# Fitting a nanobody to the acidic face of an acyl carrier protein

Exposed leucines invite a binder to cover them, but nearby carboxylates are costly to take out of water without a polar partner. The chosen site on this Streptomyces acyl carrier protein posed both problems at once, with hydrophobic side chains set among aspartates and glutamates on a mostly helical surface. All structures and binding outcomes described here were computed, not measured.

The target: MTSSLFPHLVSELEQAFGIDREAASPDTTIEALGLDSLALLELVARYEDEHGAELPDEAESQLGTTSTLTDICAVLERSLPQARESARTADGTPS

The starting nanobody: QVQLQESGGGLVQAGGSLRLSCTYSGQSFEKVIFGWFRQAPGKERETVATIAGGRRFKQYADAVKGRFTISRDNAKDTVYLEMNSLKPEDTAVYYCASSSRTEDGQRQVNWGQGTQVTVSS

The two are predicted to dock like this:
Amino acid sequence: MTSSLFPHLVSELEQAFGIDREAASPDTTIEALGLDSLALLELVARYEDEHGAELPDEAESQLGTTSTLTDICAVLERSLPQARESARTADGTPS
Amino acid sequence: QVQLQESGGGLVQAGGSLRLSCTYSGQSFEKVIFGWFRQAPGKERETVATIAGGRRFKQYADAVKGRFTISRDNAKDTVYLEMNSLKPEDTAVYYCASSSRTEDGQRQVNWGQGTQVTVSS
Repeated sequence: MTSSLFPHLVSELEQAFGIDREAASPDTTIEALGLDSLALLELVARYEDEHGAELPDEAESQLGTTSTLTDICAVLERSLPQARESARTADGTPS
Repeated sequence: QVQLQESGGGLVQAGGSLRLSCTYSGQSFEKVIFGWFRQAPGKERETVATIAGGRRFKQYADAVKGRFTISRDNAKDTVYLEMNSLKPEDTAVYYCASSSRTEDGQRQVNWGQGTQVTVSS
């Protein structure tokens, strides 16, 4: 099951960058979508603004244009606990 | 009407250091996303480092992690790239770029003219 953040990420990609939802599969990367590193930072900044929080410095080393959308969601879930509570994940993966 | 001007390039021996500067002449510097990019002869332009607007979030290419630092000075509308432990592989034209949004939400990307960095062995 894809992260609860994934639909939100796809929505941001569509709204901010005009990426078709069909192109935004979990295994695709930011660079495969034709987006550069400036676009990646904007995507993260928009997410931070929506949640009123900042990613920790450690997150910057875990994100890049070769990150898949799944990787990005995982970093966001670990780095912004508020991001997980709206999703109601079935497995509750604390381990 | 946005203008980006790079400075600070030059010739340096391997192991040396340089600091590049990029002045920005547009509006709302604090909200603008900046990046440093480089292009060596016969190669595609590649990302070196990027920095978010009003936040401190930064990204670095693997090849420069631990050696290069991107920063911004909102009082001077200037972005910096501090380059340490330079290698001949770092030889390239370095470009500053900015990304911002219009009131209509359209993304605008602007580029500087570039500054040459040459690292001799």

Residues are numbered sequentially along each chain, without an antibody numbering scheme. In the starting model, the binder's Ile33, Phe37, Thr50 and Ser99 gathered around the target's Leu38, while its Phe57 and Gln59 lay against the target's Leu41 and Leu63. From CDR3, Arg101 and Arg107 formed salt bridges to the target's Glu42 and Asp36, respectively. Each variant made one replacement in the parent, the best design up to that point.

## Arg55→Lys

Replacing Arg55 with lysine in CDR2 was predicted to be harmless, and the parent stayed as it was. The arginine had no lasting contact with the target, whereas the lysine rested against the target's Glu48. The swap preserved a long, positive side chain near acidic residues, which may explain why little changed.

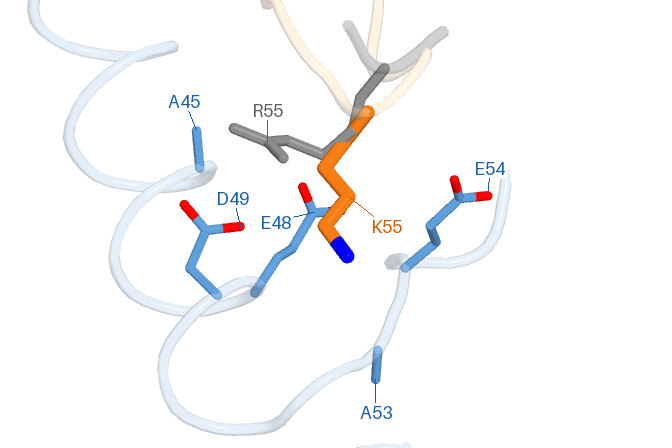
Arg55→Lys near the target's Glu48 and Glu54, with the old side chain in gray, the new one in orange and target residues in blue. Here and below, any dashes link polar atoms that lie close in one sampled model; the text counts only contacts that most of the models share.

## Gly35→Ser

The Gly35→Ser variant scored far below the parent. Gly35, in CDR1, had only grazed the target's Leu38, and with serine there the complex could not be modelled reliably. Glycine's lack of a side chain probably left room for the leucine, and a hydroxyl would be a poor neighbor for it.

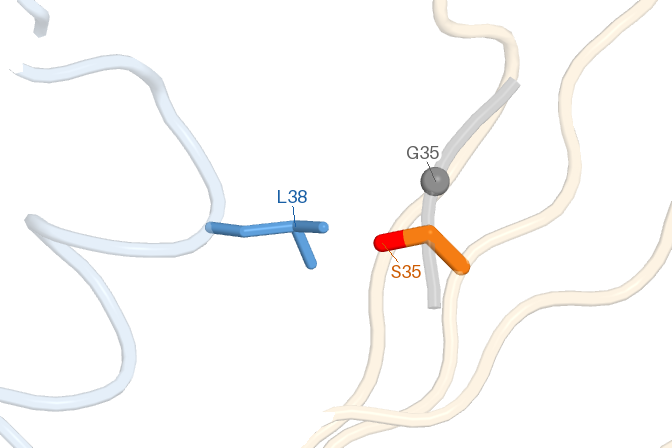
Gly35→Ser beside the target's Leu38.

## Arg101→Leu

With Arg101→Leu in CDR3, the nanobody was expected to be a much weaker binder. Besides pairing with the target's Glu42, the arginine had hydrogen-bonded to the backbone of Ala16, although it sat near the like-charged Arg46. Leucine can make neither polar interaction, a likely reason that no dependable pose emerged.

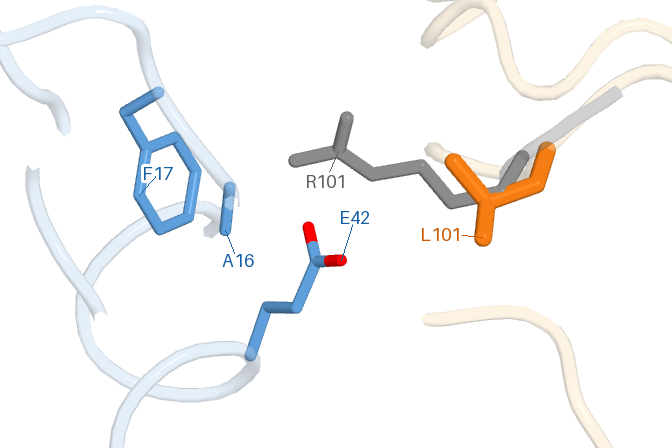
Arg101→Leu laid onto the earlier design's pose, with the target's Ala16, Phe17 and Glu42.

## Ile33→Ala

Ile33→Ala gave a poorer predicted binder. This CDR1 isoleucine had lain across the target's Leu38, Leu41 and Glu42, in the middle of the site. The alanine variant's placement was uncertain, plausibly because a methyl group could not cover the same hydrophobic surface.

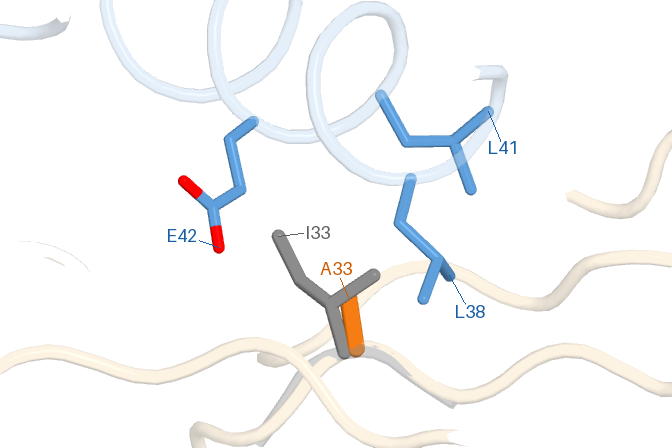
Ile33→Ala facing the target's Leu38, Leu41 and Glu42.

## Gly35→Phe

Phenylalanine in place of the binder's Gly35 was predicted to be very harmful. The glycine's light touch on the target's Leu38 gave way to a complex with no trustworthy arrangement. Since a small polar group and a large hydrophobic ring had fared alike, the likelier problem was lack of space.

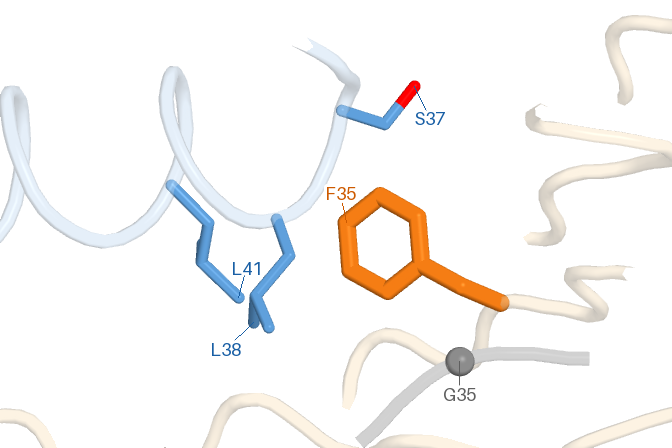
Gly35→Phe with the target's Ser37, Leu38 and Leu41.

## Arg56→Ser

The Arg56→Ser variant scored above the parent and took its place. The CDR2 arginine had made no persistent contact, and the serine only brushed the target's Glu54, Asp57 and Glu60. Meanwhile, the binder's Thr50 lost its packing against the target's Leu38. These contacts do not explain the gain, though shedding a bulky, unengaged side chain may have let the loop settle.

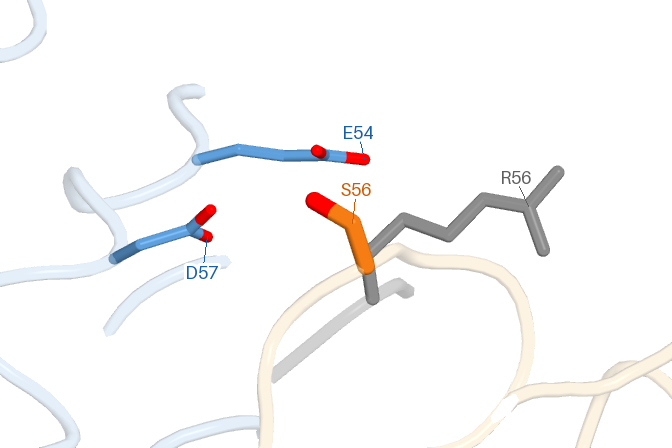
Arg56→Ser near the target's Glu54 and Asp57.

## Ser99→Ile

Changing Ser99 to isoleucine in CDR3 produced a far poorer predicted binder. Serine had sat against the target's Leu38, so a hydrophobic replacement might seem a natural match, yet the variant had no convincing pose. The branched side chain was probably too bulky for the space beside the leucine.

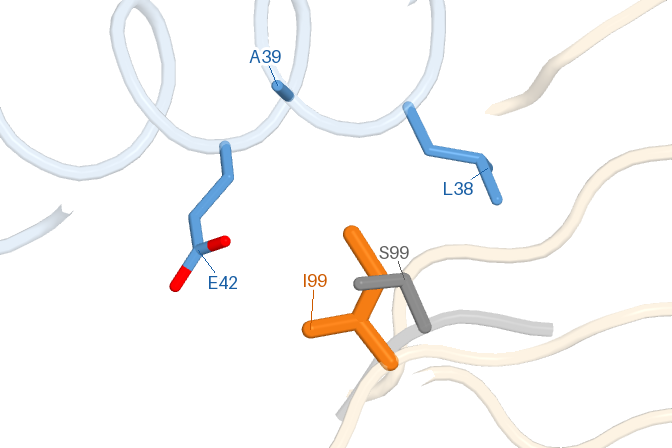
Ser99→Ile among the target's Leu38, Ala39 and Glu42.

## Gln106→Arg

Gln106→Arg, also in CDR3, was predicted to be helpful and was carried forward. Glutamine had made no steady contact, while the arginine hydrogen-bonded through its backbone to the target's Arg46.

The pose shifted as well. The binder's Phe37 reached the target's Asp36, its Phe57 met the target's Asp57, and its Ser99 gained a hydrogen bond to Glu42. In exchange, the binder's Thr47 lost its hydrogen bond to the target's Ser37, while its Thr50 and Arg55 left the target's Leu41 and Ala45, respectively. The benefit may have come from this overall reseating, since the new side chain formed no salt bridge.

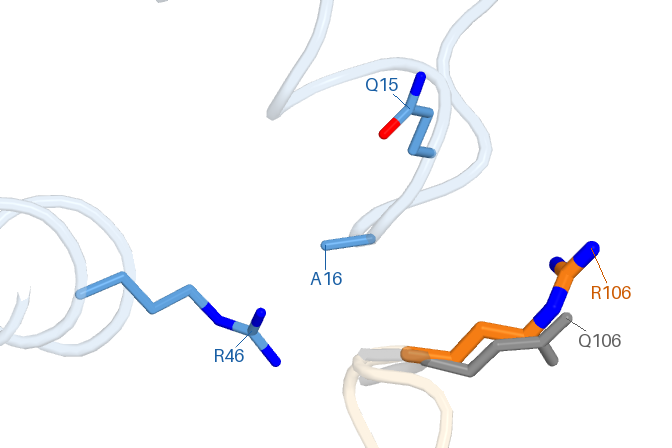
Gln106→Arg with the old binder laid onto the new pose, near the target's Gln15, Ala16 and Arg46.

## Ile33→Pro

Proline at the binder's position 33 scored far below the parent's isoleucine. It retained contact with the target's Leu41 but not Leu38 or Glu42. In CDR3, Arg107 gained salt bridges to the target's Asp36 and Glu42, but Arg101 lost the target's Arg46 and Asp49, and Gly105 lost its backbone hydrogen bond to Arg46. As with alanine, reduced coverage of the leucines seems a likely cause, perhaps compounded by proline's backbone constraints.

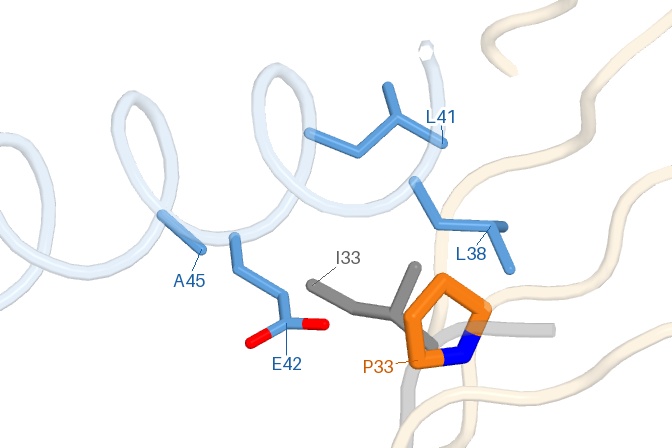
Ile33→Pro opposite the target's Leu38, Leu41, Glu42 and Ala45.

## Arg55→Gly

The Arg55→Gly variant was expected to be a much weaker binder. In this parent, Arg55 formed a salt bridge with the target's Glu48 and leaned on Glu54, and glycine replaced neither contact. The binder's Phe57 also parted from the target's Asp57, and its Arg106 from Arg46. Together with the lysine tolerated in the earlier pose, this suggested that a long, positive side chain suited this acidic edge.

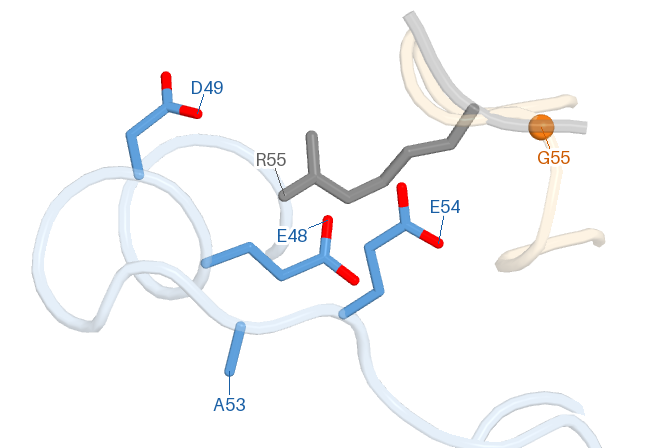
Arg55→Gly near the target's Glu48, Asp49 and Glu54.

## Thr50→Tyr

Thr50→Tyr in CDR2 was predicted to be severely harmful. Threonine had nestled against the target's Ser37, but with tyrosine the binder could not be placed with confidence. Although the hydroxyl survived the exchange, it now sat at the end of a ring that probably did not fit so close to the target's helix.

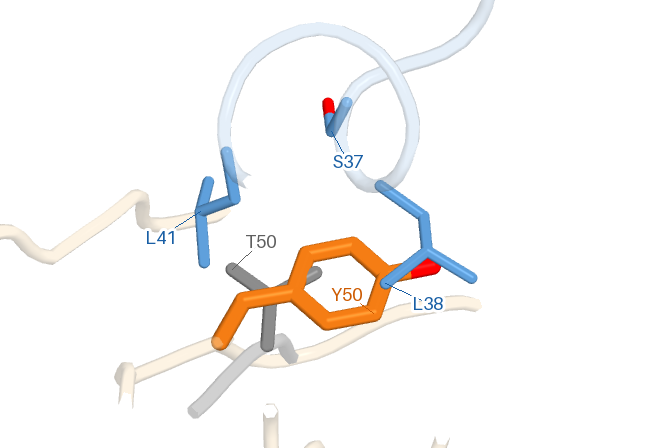
Thr50→Tyr beside the target's Ser37, Leu38 and Leu41.

## Arg101→Trp

Tryptophan at the binder's position 101 made for a poorer predicted binder. The arginine had bridged to the target's Glu42 and Asp49. The indole instead spread over Ala16, Phe17, Glu42 and Arg46, with a hydrogen bond to the Glu42 backbone.

Elsewhere, the binder's Thr50 and Arg55 gained hydrogen bonds to the target's Ser37 and Leu55 backbone, respectively. However, its Gly105 and Arg106 lost theirs to Arg46, and its Phe57 left the target's Asp57. With leucine also disfavored here, packing appeared unable to substitute for the positive charge.

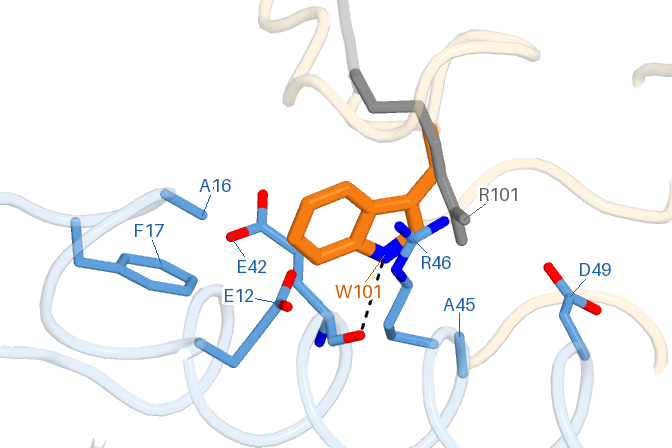
Arg101→Trp among the target's Ala16, Phe17, Glu42, Arg46 and Asp49.

## Phe57→Asn

The Phe57→Asn variant scored below the parent. The CDR2 ring had covered the target's Leu41, Asp57, Glu60 and Ser61, whereas asparagine reached only Glu60, to which it hydrogen-bonded. The binder's Gln59 also lost its hydrogen bond to the target's Leu63 backbone. An exposed polar contact was apparently poor compensation for broad aromatic packing.

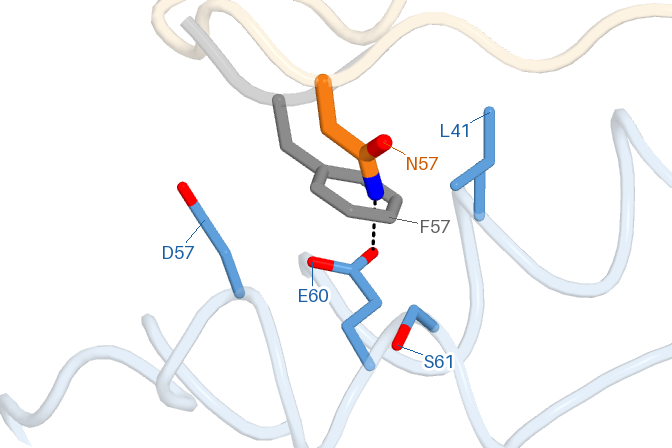
Phe57→Asn with the target's Leu41, Asp57, Glu60 and Ser61.

## Arg107→Tyr

With Arg107→Tyr in CDR3, the nanobody was expected to be a much stronger binder, and this variant became the parent. Tyrosine kept the arginine's main-chain hydrogen bond with the target's Ala16 and its packing on Phe17, Ala39 and Glu42, and added a hydrogen bond to the Ala39 backbone. Arginine had not been holding a salt bridge in this pose, so a rigid ring with a polar tip plausibly suited the partly hydrophobic patch better.

Around it, the binder's Thr50 gained a hydrogen bond to the target's Ser37, its Arg101 packed against Glu42, and its Val109 met Leu38. The binder's Ser99 slipped off Leu38, and its Arg106 lost the hydrogen bond to Arg46.

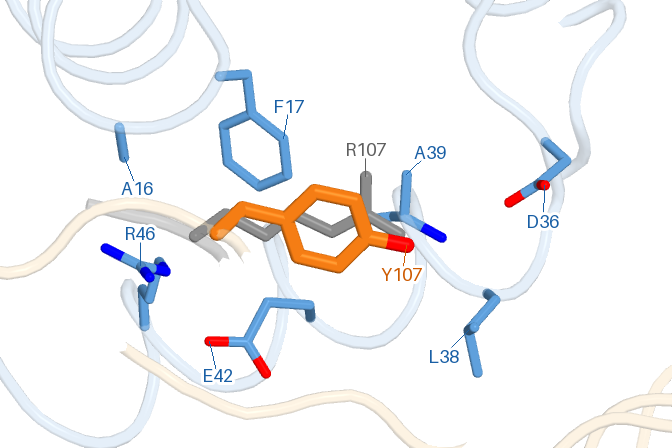
Arg107→Tyr with the target's Ala16, Phe17, Ala39 and Glu42.

## Gly54→Arg

Gly54→Arg in CDR2 scored about level with the parent and was not kept. Glycine had no regular partner, while arginine formed salt bridges with the target's Glu48 and Glu54. These may have added little because they lay at the solvent-exposed rim, where the binder's Arg55 already engaged Glu48.

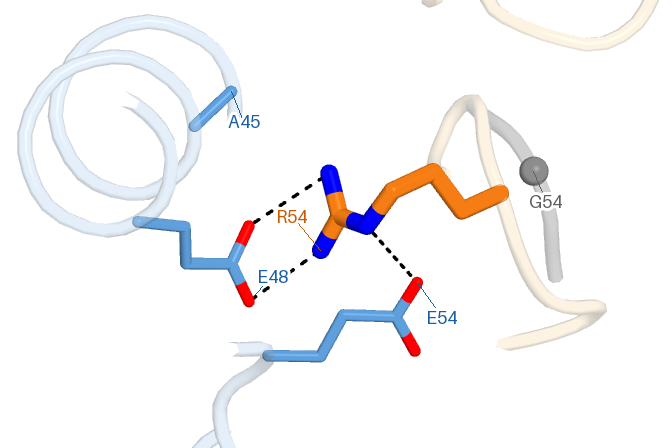
Gly54→Arg near the target's Ala45, Glu48 and Glu54.

## Ser99→Lys

A lysine in place of the binder's Ser99 was predicted to be highly harmful. Serine had hydrogen-bonded to the target's Glu42, and although lysine could in principle pair with that carboxylate, no reliable pose was found. Taken with the isoleucine result, this pointed to a position too cramped for a larger side chain.

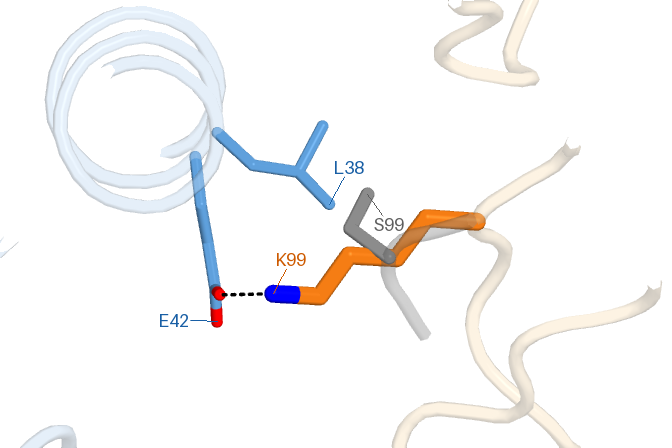
Ser99→Lys beside the target's Leu38 and Glu42.

## Val109→Arg

The Val109→Arg variant, in CDR3, was a far poorer predicted binder. Like valine, arginine touched the target's Leu38, and it added salt bridges to Asp36 and Glu42. The binder's Ser99 also regained Leu38, and its Tyr107 hydrogen-bonded to the Glu42 backbone.

But the binder's Arg101 lost its packing and salt bridge with the target's Glu42, and its Arg55 lost the salt bridge with Glu48. The new arginine may have competed with an established partner while bringing charge against the leucine.

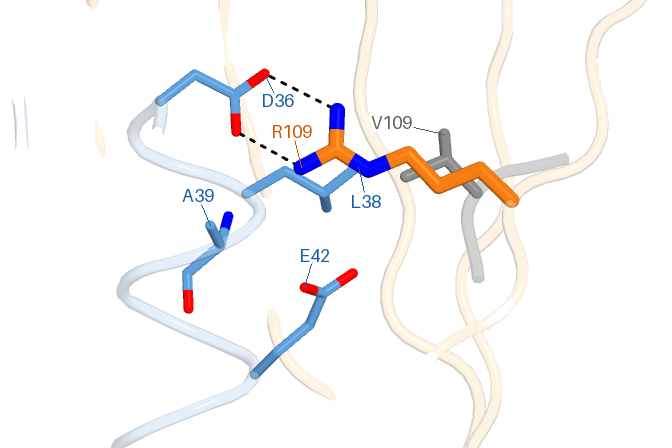
Val109→Arg among the target's Asp36, Leu38, Ala39 and Glu42.

## Ala52→Gly

Trimming Ala52 to glycine in CDR2 was predicted to be harmless, and the parent was retained. Either residue made only glancing contact with the target's Leu41, so the methyl group probably contributed little.

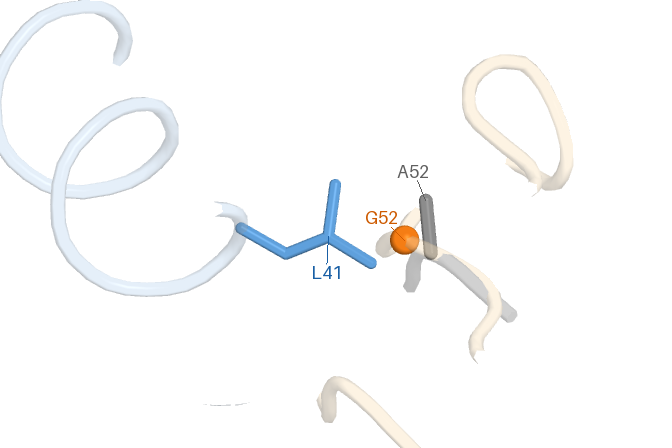
Ala52→Gly near the target's Leu41.

## Glu103→Pro

Glu103→Pro scored much the same as the parent and was not adopted. Neither residue at this CDR3 position held a contact with the target. The loop apparently accommodated both the rigid ring and the loss of a negative charge.

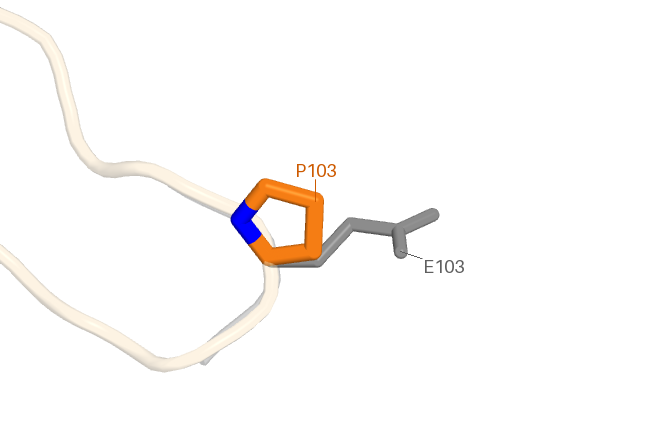
Glu103→Pro, with no target residue close enough to be drawn.

## The final design and what the target favors

The best design combined Arg56→Ser, Gln106→Arg and Arg107→Tyr. It was expected to be a much stronger binder than the starting nanobody, and its interface was modelled with confidence.

Its sequence: QVQLQESGGGLVQAGGSLRLSCTYSGQSFEKVIFGWFRQAPGKERETVATIAGGRSFKQYADAVKGRFTISRDNAKDTVYLEMNSLKPEDTAVYYCASSSRTEDGRYQVNWGQGTQVTVSS

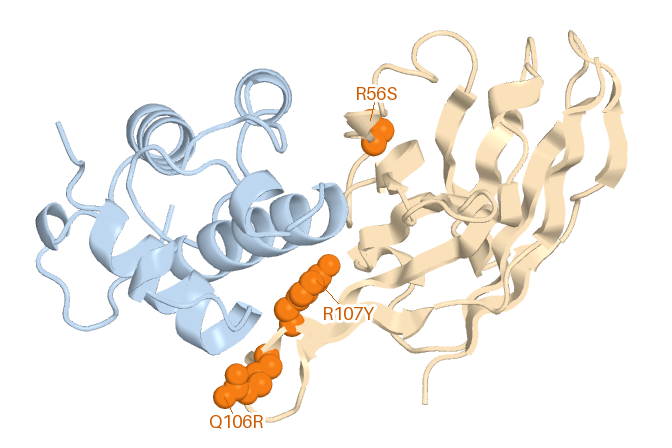
The final complex, with the target in pale blue, the binder in pale orange and side chains that differ from the start as orange spheres.

The predictions favored a close hydrophobic fit around the target's Leu38 and Leu41, supplied by the binder's Ile33, Phe57 and Val109, with its framework Phe37 alongside. Shrinking Ile33 or Phe57 was disfavored, as was enlarging the small residues nearby: Gly35, which appeared to leave room for the leucine, and Thr50 and Ser99, which hydrogen-bonded to the target's Ser37 and Glu42. At the binder's position 107, tyrosine was preferred for lying on the target's Phe17 and Ala39 while reaching the backbone. Ser56 and Arg106 were also favored, although direct contacts explained them less well.

Positive charge was favored in particular places: the binder's Arg101 facing the target's Glu42 and Asp49, and a long basic side chain at its position 55 facing Glu48. Extra salt bridges made no predicted difference from the binder's position 54 and came with a large loss from position 109. On these predictions, a binder should cover the leucines, keep its established charge pairs, and avoid adding bulk or competing charge at the center of the site.